Nanobody edits against an Azospirillum hemerythrin-like protein

The site on this hemerythrin-like domain-containing protein from Azospirillum is a mostly helical surface where small alanines and greasy side chains lie among charged ones. A binder has to cover the nonpolar parts closely without cutting polar groups off from water or a partner. The binder here is a nanobody, and the target sequence may be one domain of a larger protein.

Target sequence: MSDLVRTLKNEHGQLKELLDRVKVLGIGSAEGQRALRGARQVFVDHLAHEDRDFYPAFLAASAGRPDAERMAMQFAAEMTAISKDILGFFDKYKDGGSGLEYARDFGRLSAALFLRWHKEESILYTRYAELAATKAA

Starting nanobody: QVQLQESGGGLVQAGGSLRLSCAASGTLSRFNLVGWYRQAPGKERELVAGITSGGISNYADSVKSRFTISRDNAKNTVYLQMNSLKPEDTAVYYCAAIDFGLSFPIYWGQGTQVTVSS

Backbone model:
């Protein structure tokens, strides 16, 4: 497993732990609001890491393989849409929140991220590791 | 907006060489990936060589060892040196620059024809 893929998987785990902490704390407290803002920053840094390092490396490694190129472009476009919704959640609740609307929004955000990270780890990162192994040979 | 201008295409005998150039109106080094695509008649456009902003180069298996991508930052230009050309390399070659990010647009040149006769 490449160091890049290992690092990105670790970032998913870190974000999952941060979201679990926000869930436990709620965002009615100052501590919970700080946790939410921290989770937002780690999410933004993770996206930048993917855009700067992962997607360019994947696309270059897909030379001569249009199906792999289409996969990378599709995953990147889908992540752009998901990220807009996630950042919208962080912005909506940056100063706190509670009640059914917040609980429902937080549940939708968590489900979307966990499903996306599962797709990335099972499909996208696996394909990258195969391409990178071929490139190194 | 960036504009890309290819040059260096033409007709060449099998076994010959060509050097394609792609000059950019903007700073190429800011793009996460710059590369060369080709499209042969009846086939989809495919990336044949790419170079990342970190300087890593990759090639399609069909051109590996025969083609070399390089970048000249002083001239804001990317090159494709094509050696040992085969009739199968006949295609329109396109320069592309990709900026991964919120919208990650692909900027394309107009293309240059490479024809390899047997």
């Amino acid at each position: 497993m490449s160091d890049l893929v290992r690092t990105l998987k670790n970032e998913h785990g870190q974000l999952k732990e941060l979201l679990d902490r926000v869930k436990v704390l709620g965002i009615g407290s100052a501590e919970g609001q700080r946790a939410l803002r921290g989770a937002r920053q780690v999410f933004v840094d993770h996206l930048a890491h993917e855009d700067r390092d992962f997607y360019p490396a994947f696309l270059a490694a897909s030379a001569g393989r249009p199906d792999a190129e289409r996969m990378a472009m599709q995953f990147a476009a889908e992540m752009t849409a998901i990220s807009k919704d996630i950042l919208g959640f962080f912005d909506k609740y940056k100063d706190g929140g509670s009640g059914l609307e917040y609980a429902r929004d937080f549940g939708r955000l968590s489900a979307a991220l966990f499903l996306r990270w599962h797709k990335e780890e099972s499909i996208l990162y696996t394909r990258y590791a195969e391409l990178a192994a071929t490139k190194a040979a | 907006q960036v504009q890309l201008q290819e040059s260096g295409g033409g007709l060449v005998q099998a076994g010959g060489s060509l050097r394609l150039s792609c000059a950019a109106s903007g700073t190429l080094s800011r793009f996460n990936l710059v590369g060369w695509y080709r499209q042969a008649p009846g086939k989809e456009r495919e990336l044949v060589a790419g170079i990342t902003s970190g300087g890593i180069s990759n090639y399609a298996d069909s051109v590996k060892s025969r083609f070399t991508i390089s970048r000249d930052n002083a001239k804001n230009t990317v090159y494709l040196q094509m050696n040992s050309l085969k009739p199968e390399d006949t295609a329109v070659y396109y320069c592309a620059a990709i900026d991964f990010g919120l919208s990650f647009p692909i900027y394309w040149g107009q293309g240059t024809q490479v024809t390899v006769s047997s």

All structures and binding changes are computed, reflecting a model's assessment of each interface, and none is measured. Numbering runs sequentially along each chain and follows no antibody scheme. Residues belong to the nanobody unless marked as the target's. Each variant is made from and compared with the reference, the best design so far, beginning with the starting nanobody.

1. What happens with L102M and F104I, both in CDR3? Result: Predicted affinity falls sharply. In the reference, L102 grazes target T80 and F104 lies against target A76 and A77. The variant has no reliable pose, so its contacts cannot be read. Both edits keep nonpolar character while changing shape, and neither can be blamed alone. The starting design remains the reference.

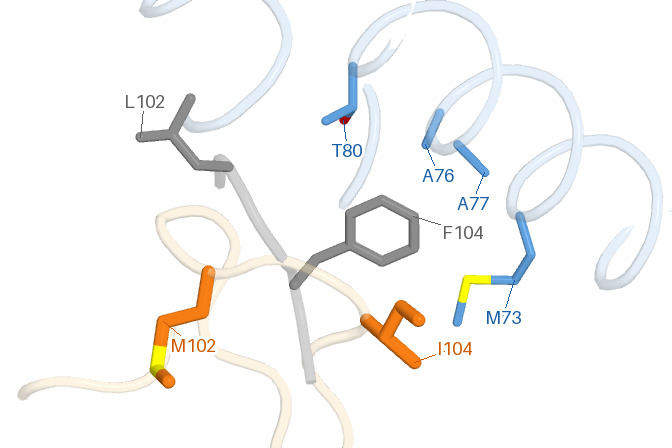
L102M and F104I laid onto the reference pose near target M73, A76, A77 and T80, with old side chains gray, new ones orange and target residues blue, as in all close-ups. Here and below, any dashes link polar atoms that lie close in one sampled model; the text counts only contacts that most of the models share.

2. How does I56E in CDR2 fare together with L102F in CDR3? Result: The pair is predicted to strengthen binding. I56 has no stable contact, whereas E56 forms a salt bridge with target K135. F102 goes beyond leucine's light touch, packing against target T80 and L87 and making a backbone hydrogen bond to T80. Either the charge pairing or the larger nonpolar surface could help. Both edits enter the reference.

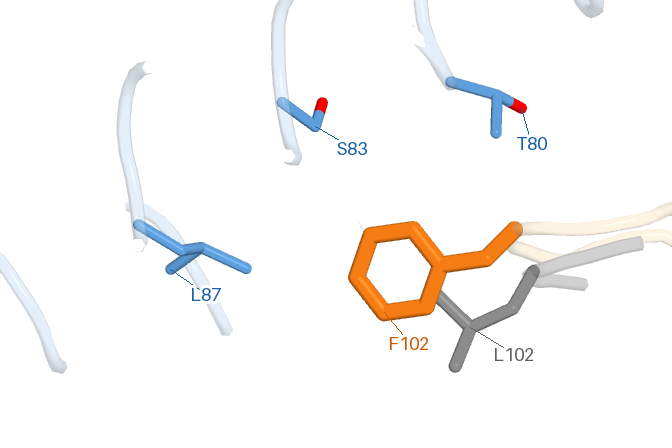
L102F with target T80, S83 and L87.

3. What follows from E56K in CDR2 and I106M in CDR3? Result: Predicted affinity holds about steady. Lysine gives up the salt bridge to target K135, as expected for like charges, and methionine loses isoleucine's packing on target M73. Neither contact seems essential here. The reference is unchanged.

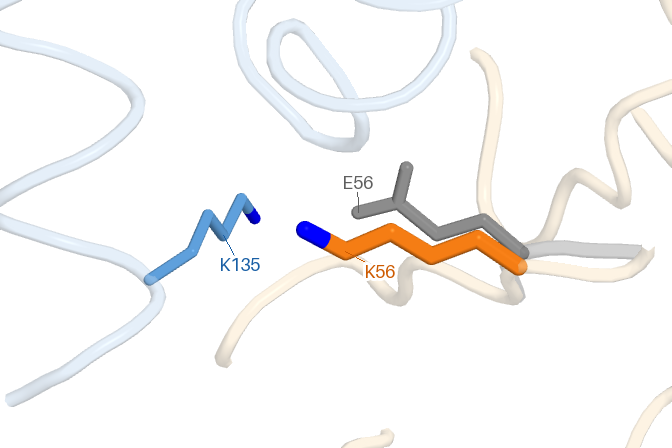
E56K with target K135.

4. What does L33Q do in CDR1? Result: This edit is predicted to weaken binding greatly. L33 rests on target L59 and A60, while the glutamine variant cannot be placed with confidence. A polar amide probably suits this patch poorly, since it would shed water and find only hydrocarbon side chains in return. Leucine stays.

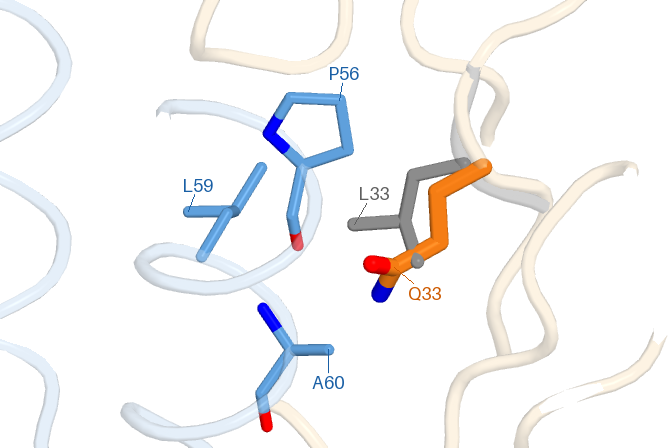
L33Q laid onto the reference pose, with target P56, L59 and A60.

5. And N32Y, next door in CDR1? Result: Predicted affinity drops steeply. N32 packs against target P56, and no dependable pose emerges with tyrosine. The much larger ring may not fit so close to the helix, though there are no new contacts to confirm that. N32 is retained.

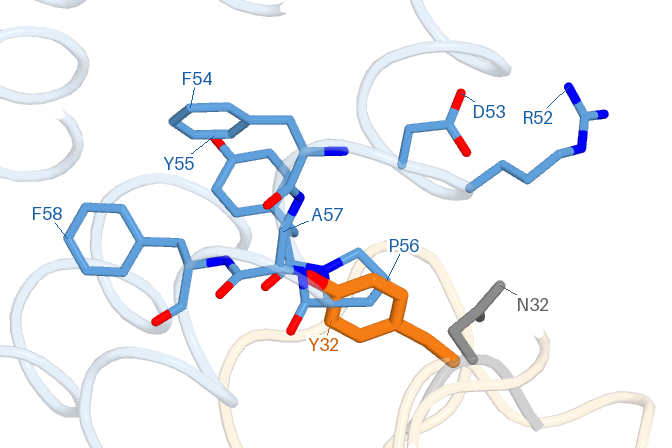
N32Y laid onto the reference pose beside target residues R52 to F58.

6. What comes of F100Y with F104L in CDR3? Result: The model predicts much weaker binding. F100 spans target D51, Y55, P56, L59 and M73, but Y100 touches only target D51 and R52. L104 packs on target Y55, M73 and A76, where F104 covers A76 and A77. N32 and S103 gain hydrogen bonds, and F102 loses its own. The added hydroxyl may draw the ring off its largely nonpolar seat, although the edits are not separated. Neither is kept.

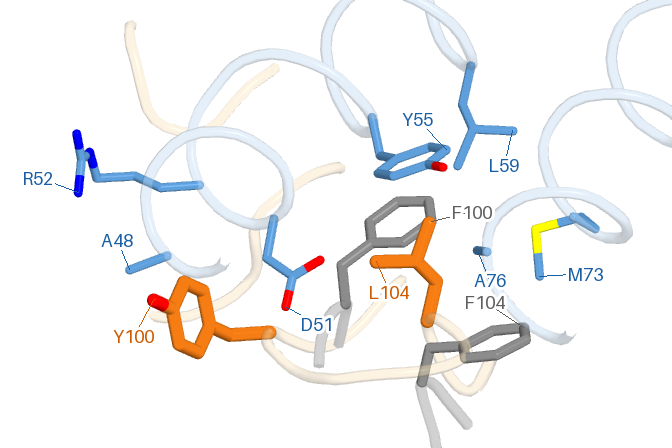
F100Y and F104L with target residues including D51, R52, Y55, M73 and A76.

7. How do L33R in CDR1 and S53A in CDR2 compare with the reference? Result: Predicted affinity is far lower. The variant has no trustworthy pose to set against L33's packing on target L59 and A60, or S53's faint contact with target R52. Placing a charge on the nonpolar patch is the likelier cause, given the glutamine result, but S53A may contribute. Both edits are dropped.

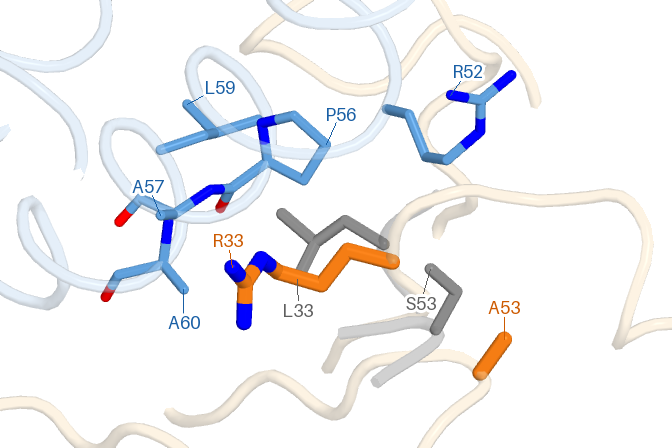
L33R and S53A laid onto the reference pose, with target R52, P56, A57, L59 and A60.

8. What is the effect of L33F in CDR1? Result: Predicted affinity rises sharply. Phenylalanine keeps leucine's contacts with target L59 and A60 and extends to target P56. Around it, N32 gains a hydrogen bond to the backbone of target D51, framework L47 reaches target L59, and I98 shifts from target L59 to M73. Framework E44 loses its packing on target P66 and its salt bridge with target R70. The broad ring appears to cover the patch better and reseat the nanobody. L33F joins the reference.

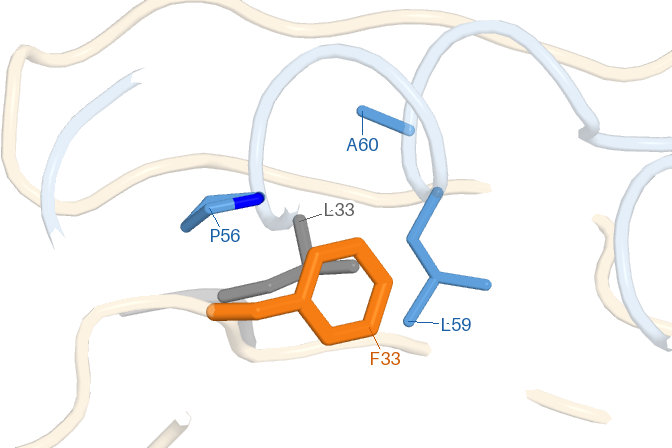
L33F with target P56, L59 and A60.

9. What does E56R do in CDR2? Result: Predicted binding is essentially unchanged. In the current reference, E56 only brushes target A57, and arginine finds no lasting partner. As with lysine, reversing the charge makes little difference, which suggests that this position lies at the margin of the interface. E56 stays.

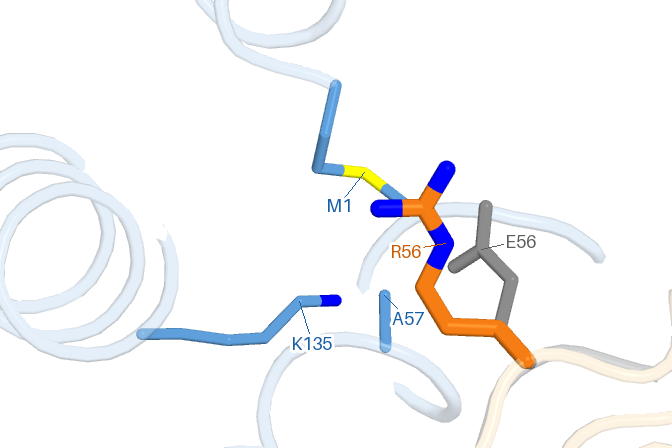
E56R with target M1, A57 and K135.

10. How does I106Q in CDR3 fare? Result: It is predicted to weaken binding severely. I106 packs on target M73, and the glutamine variant yields no reliable pose. Losing that contact is not a sufficient explanation, because variant 3 loses it with little effect. The cause remains unclear, and isoleucine is retained.

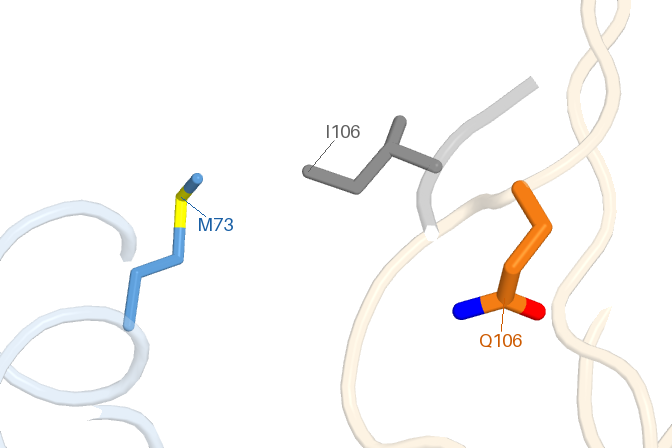
I106Q with target M73.

11. What happens with S29A in CDR1 and S103T in CDR3? Result: Predicted affinity barely moves. Neither position holds a steady contact with the target before or after, so removing a hydroxyl at one and adding a methyl at the other probably leaves the interface much as it is. The reference stands.

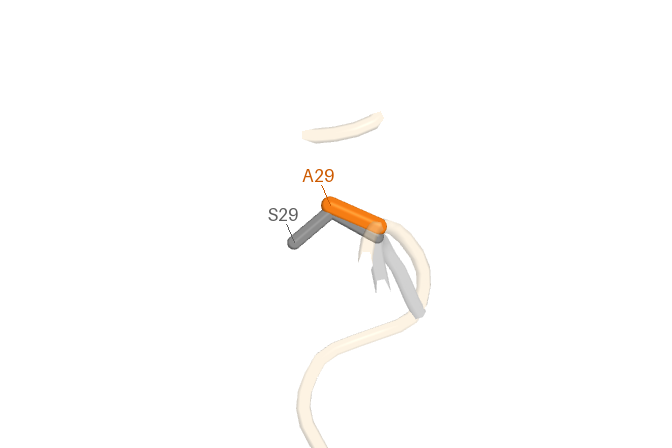
S29A, with no target residue close enough to be drawn.

12. What about G50S in CDR2 with I98W in CDR3? Result: A large fall in affinity is predicted. Position 50 just touches target A60 either way, and W98 adds target L59 to isoleucine's contact with target M73. E44 regains target P66 and R70, and framework A60 meets target A63. However, L47 leaves target L59, T52 leaves target P56, and N58 leaves target A61. The bulky indole may push the nanobody out of its fit, though the serine could also matter. Neither edit is carried forward.

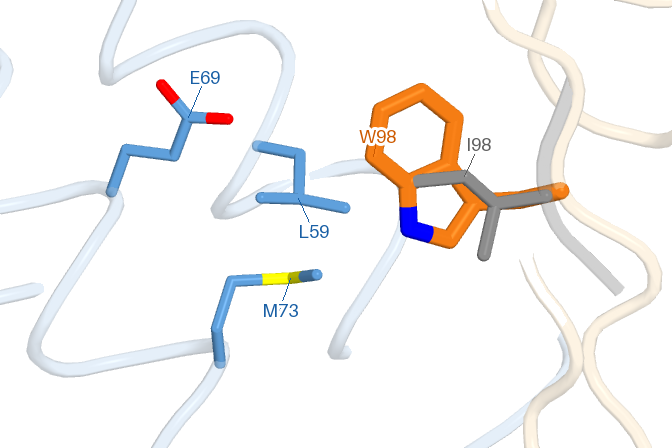
I98W with target L59, E69 and M73.

13. What do the CDR3 edits F100Y and F104L do now that F33 is present? Result: Predicted affinity again falls a long way. F100 covers target D51, Y55, P56, L59, M73 and A76, and F104 covers target M73, A76 and A77. Neither replacement keeps a stable contact. L47 and I98 also lose packing and G101 loses its backbone hydrogen bond to target T80, while the E44 salt bridge returns. F33 evidently cannot make up for this pair, and the reference stays.

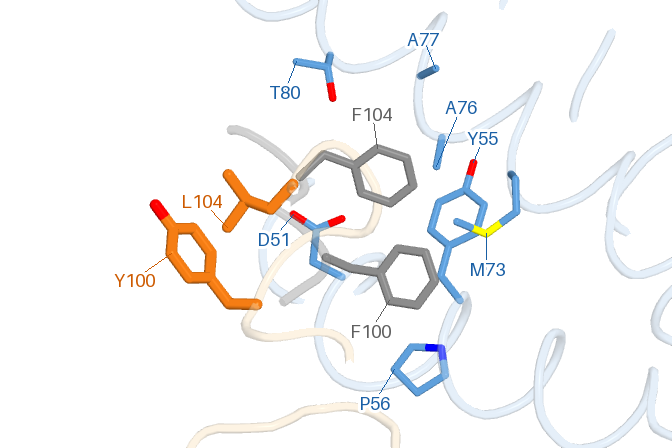
F100Y and F104L with target D51, Y55, P56, M73, A76, A77 and T80.

14. What follows from F33L in CDR1 with S53D in CDR2? Result: Together they are predicted to weaken binding markedly. Leucine holds only target L59, giving up P56 and A60. D53 loses serine's slight contact with target R52, despite their opposite charges. N32's hydrogen bond and L47's packing on target L59 disappear, and E44 and I98 regain their earlier contacts. This largely reverses variant 8, pointing to the missing ring without clearing S53D. F33 and S53 remain.

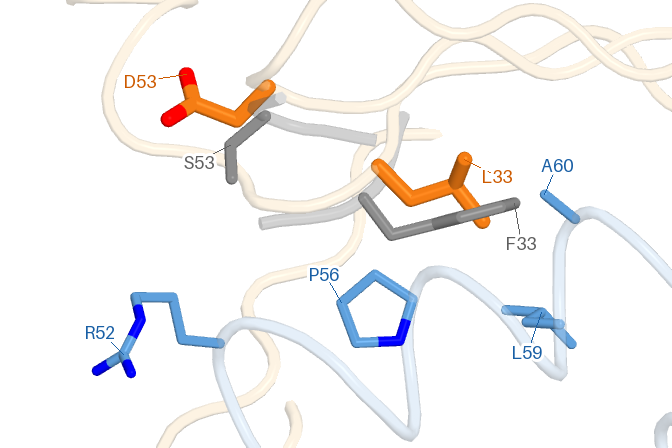
F33L and S53D with target R52, P56, L59 and A60.

15. How does CDR3 respond to F102G with F104I? Result: Predicted affinity stays about level. F102 only skims target T80 in this reference, whereas F104 packs on target M73, A76 and A77. Neither new residue makes a steady contact. G101's hydrogen bond and I106's packing also go. The contacts do not explain why so little changes, but both rings seem dispensable in this setting. The edits are not adopted.

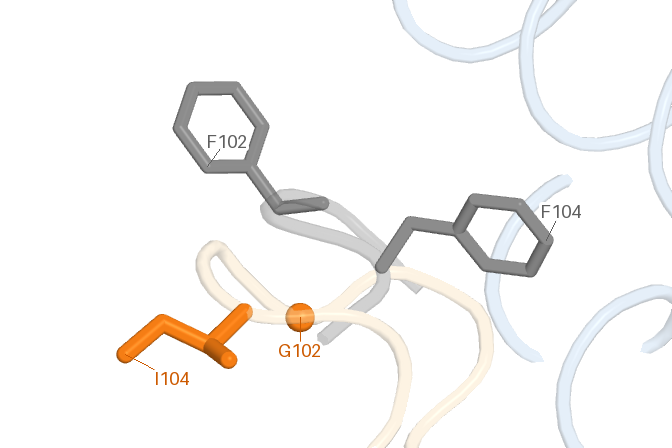
F102G and F104I, with the old binder laid onto the new pose and no target residue close enough to be drawn.

16. And F102P with I106S, also in CDR3? Result: No clear change in binding is predicted. Proline lightly touches target D51 and T80, where phenylalanine grazes T80. Serine loses isoleucine's contact with target M73, and G101's hydrogen bond is lost. A small polar residue is thus tolerated at 106 in this pairing, so polarity alone is unlikely to explain the glutamine result. The reference is unchanged.

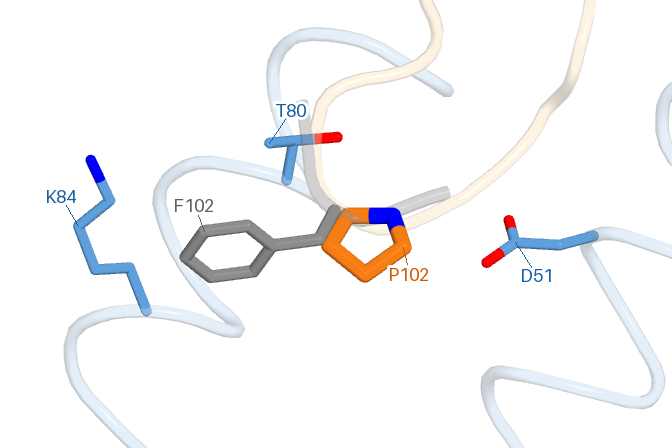
F102P with target D51, T80 and K84.

17. What comes of R30L in CDR1 with F104I in CDR3? Result: Predicted affinity rises. Position 30 has no steady contact as either residue. I104 packs on target A76 and T80 in place of phenylalanine's M73, A76 and A77. Framework A60 gains target A63, while Y37's hydrogen bond to target E69, G101's to target T80 and I106's packing are lost. These contacts offer no clear reason for the gain, and since F104I also appears in variants 1 and 15, its effect may depend on context. Both edits are kept.

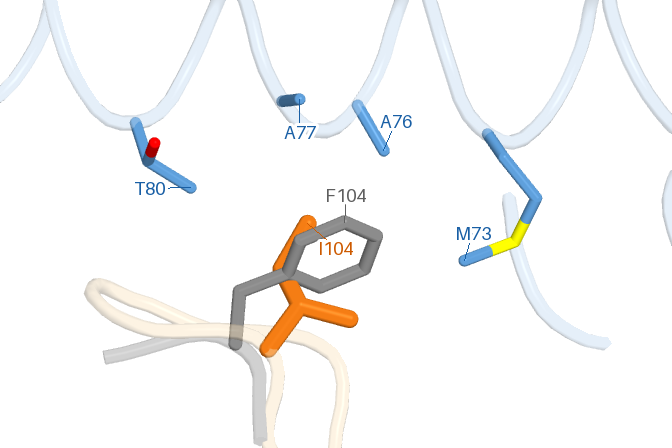
F104I with target M73, A76, A77 and T80.

Variant 17 is the best design overall. It carries R30L, L33F, I56E, L102F and F104I, has a confidently modelled interface, and is predicted to bind far more strongly than the starting nanobody.

Final sequence: QVQLQESGGGLVQAGGSLRLSCAASGTLSLFNFVGWYRQAPGKERELVAGITSGGESNYADSVKSRFTISRDNAKNTVYLQMNSLKPEDTAVYYCAAIDFGFSIPIYWGQGTQVTVSS

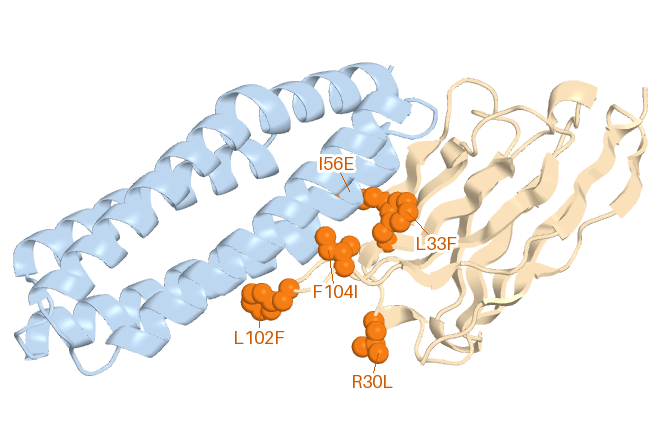
The final complex, with the target pale blue, the nanobody pale orange and side chains that differ from the start as orange spheres.

What does this target want from a binder? The predictions favor nonpolar cover of the patch around target P56, L59 and A60. Phenylalanine at 33 is the best-supported choice, and phenylalanine at 100 covers the adjoining surface from target D51 and Y55 to M73 and A76. Beside them, the compact N32 packs on target P56 and hydrogen bonds to the backbone of target D51, while I98 rests on target M73.

The rest of the modelled interface rests on positions that no variant changes. Nanobody L47 packs on target L59 and A63 and makes a backbone hydrogen bond with target G64, and D61 pairs with target R65. T52 touches target P56, and N58 touches target A60, A61 and K135. Positions 56, 102 and 104 appear more flexible in what they accept, although the final F102 packs on target L47, S83 and L87, and I104 on target A76 and T80.

The predictions argue against polar or charged residues at 33, tyrosine at 32 and glutamine at 106. They also disfavor F100Y with F104L and G50S with I98W, both assessed only as pairs. Overall, they favor a close nonpolar fit at the center over any particular salt bridge at the rim.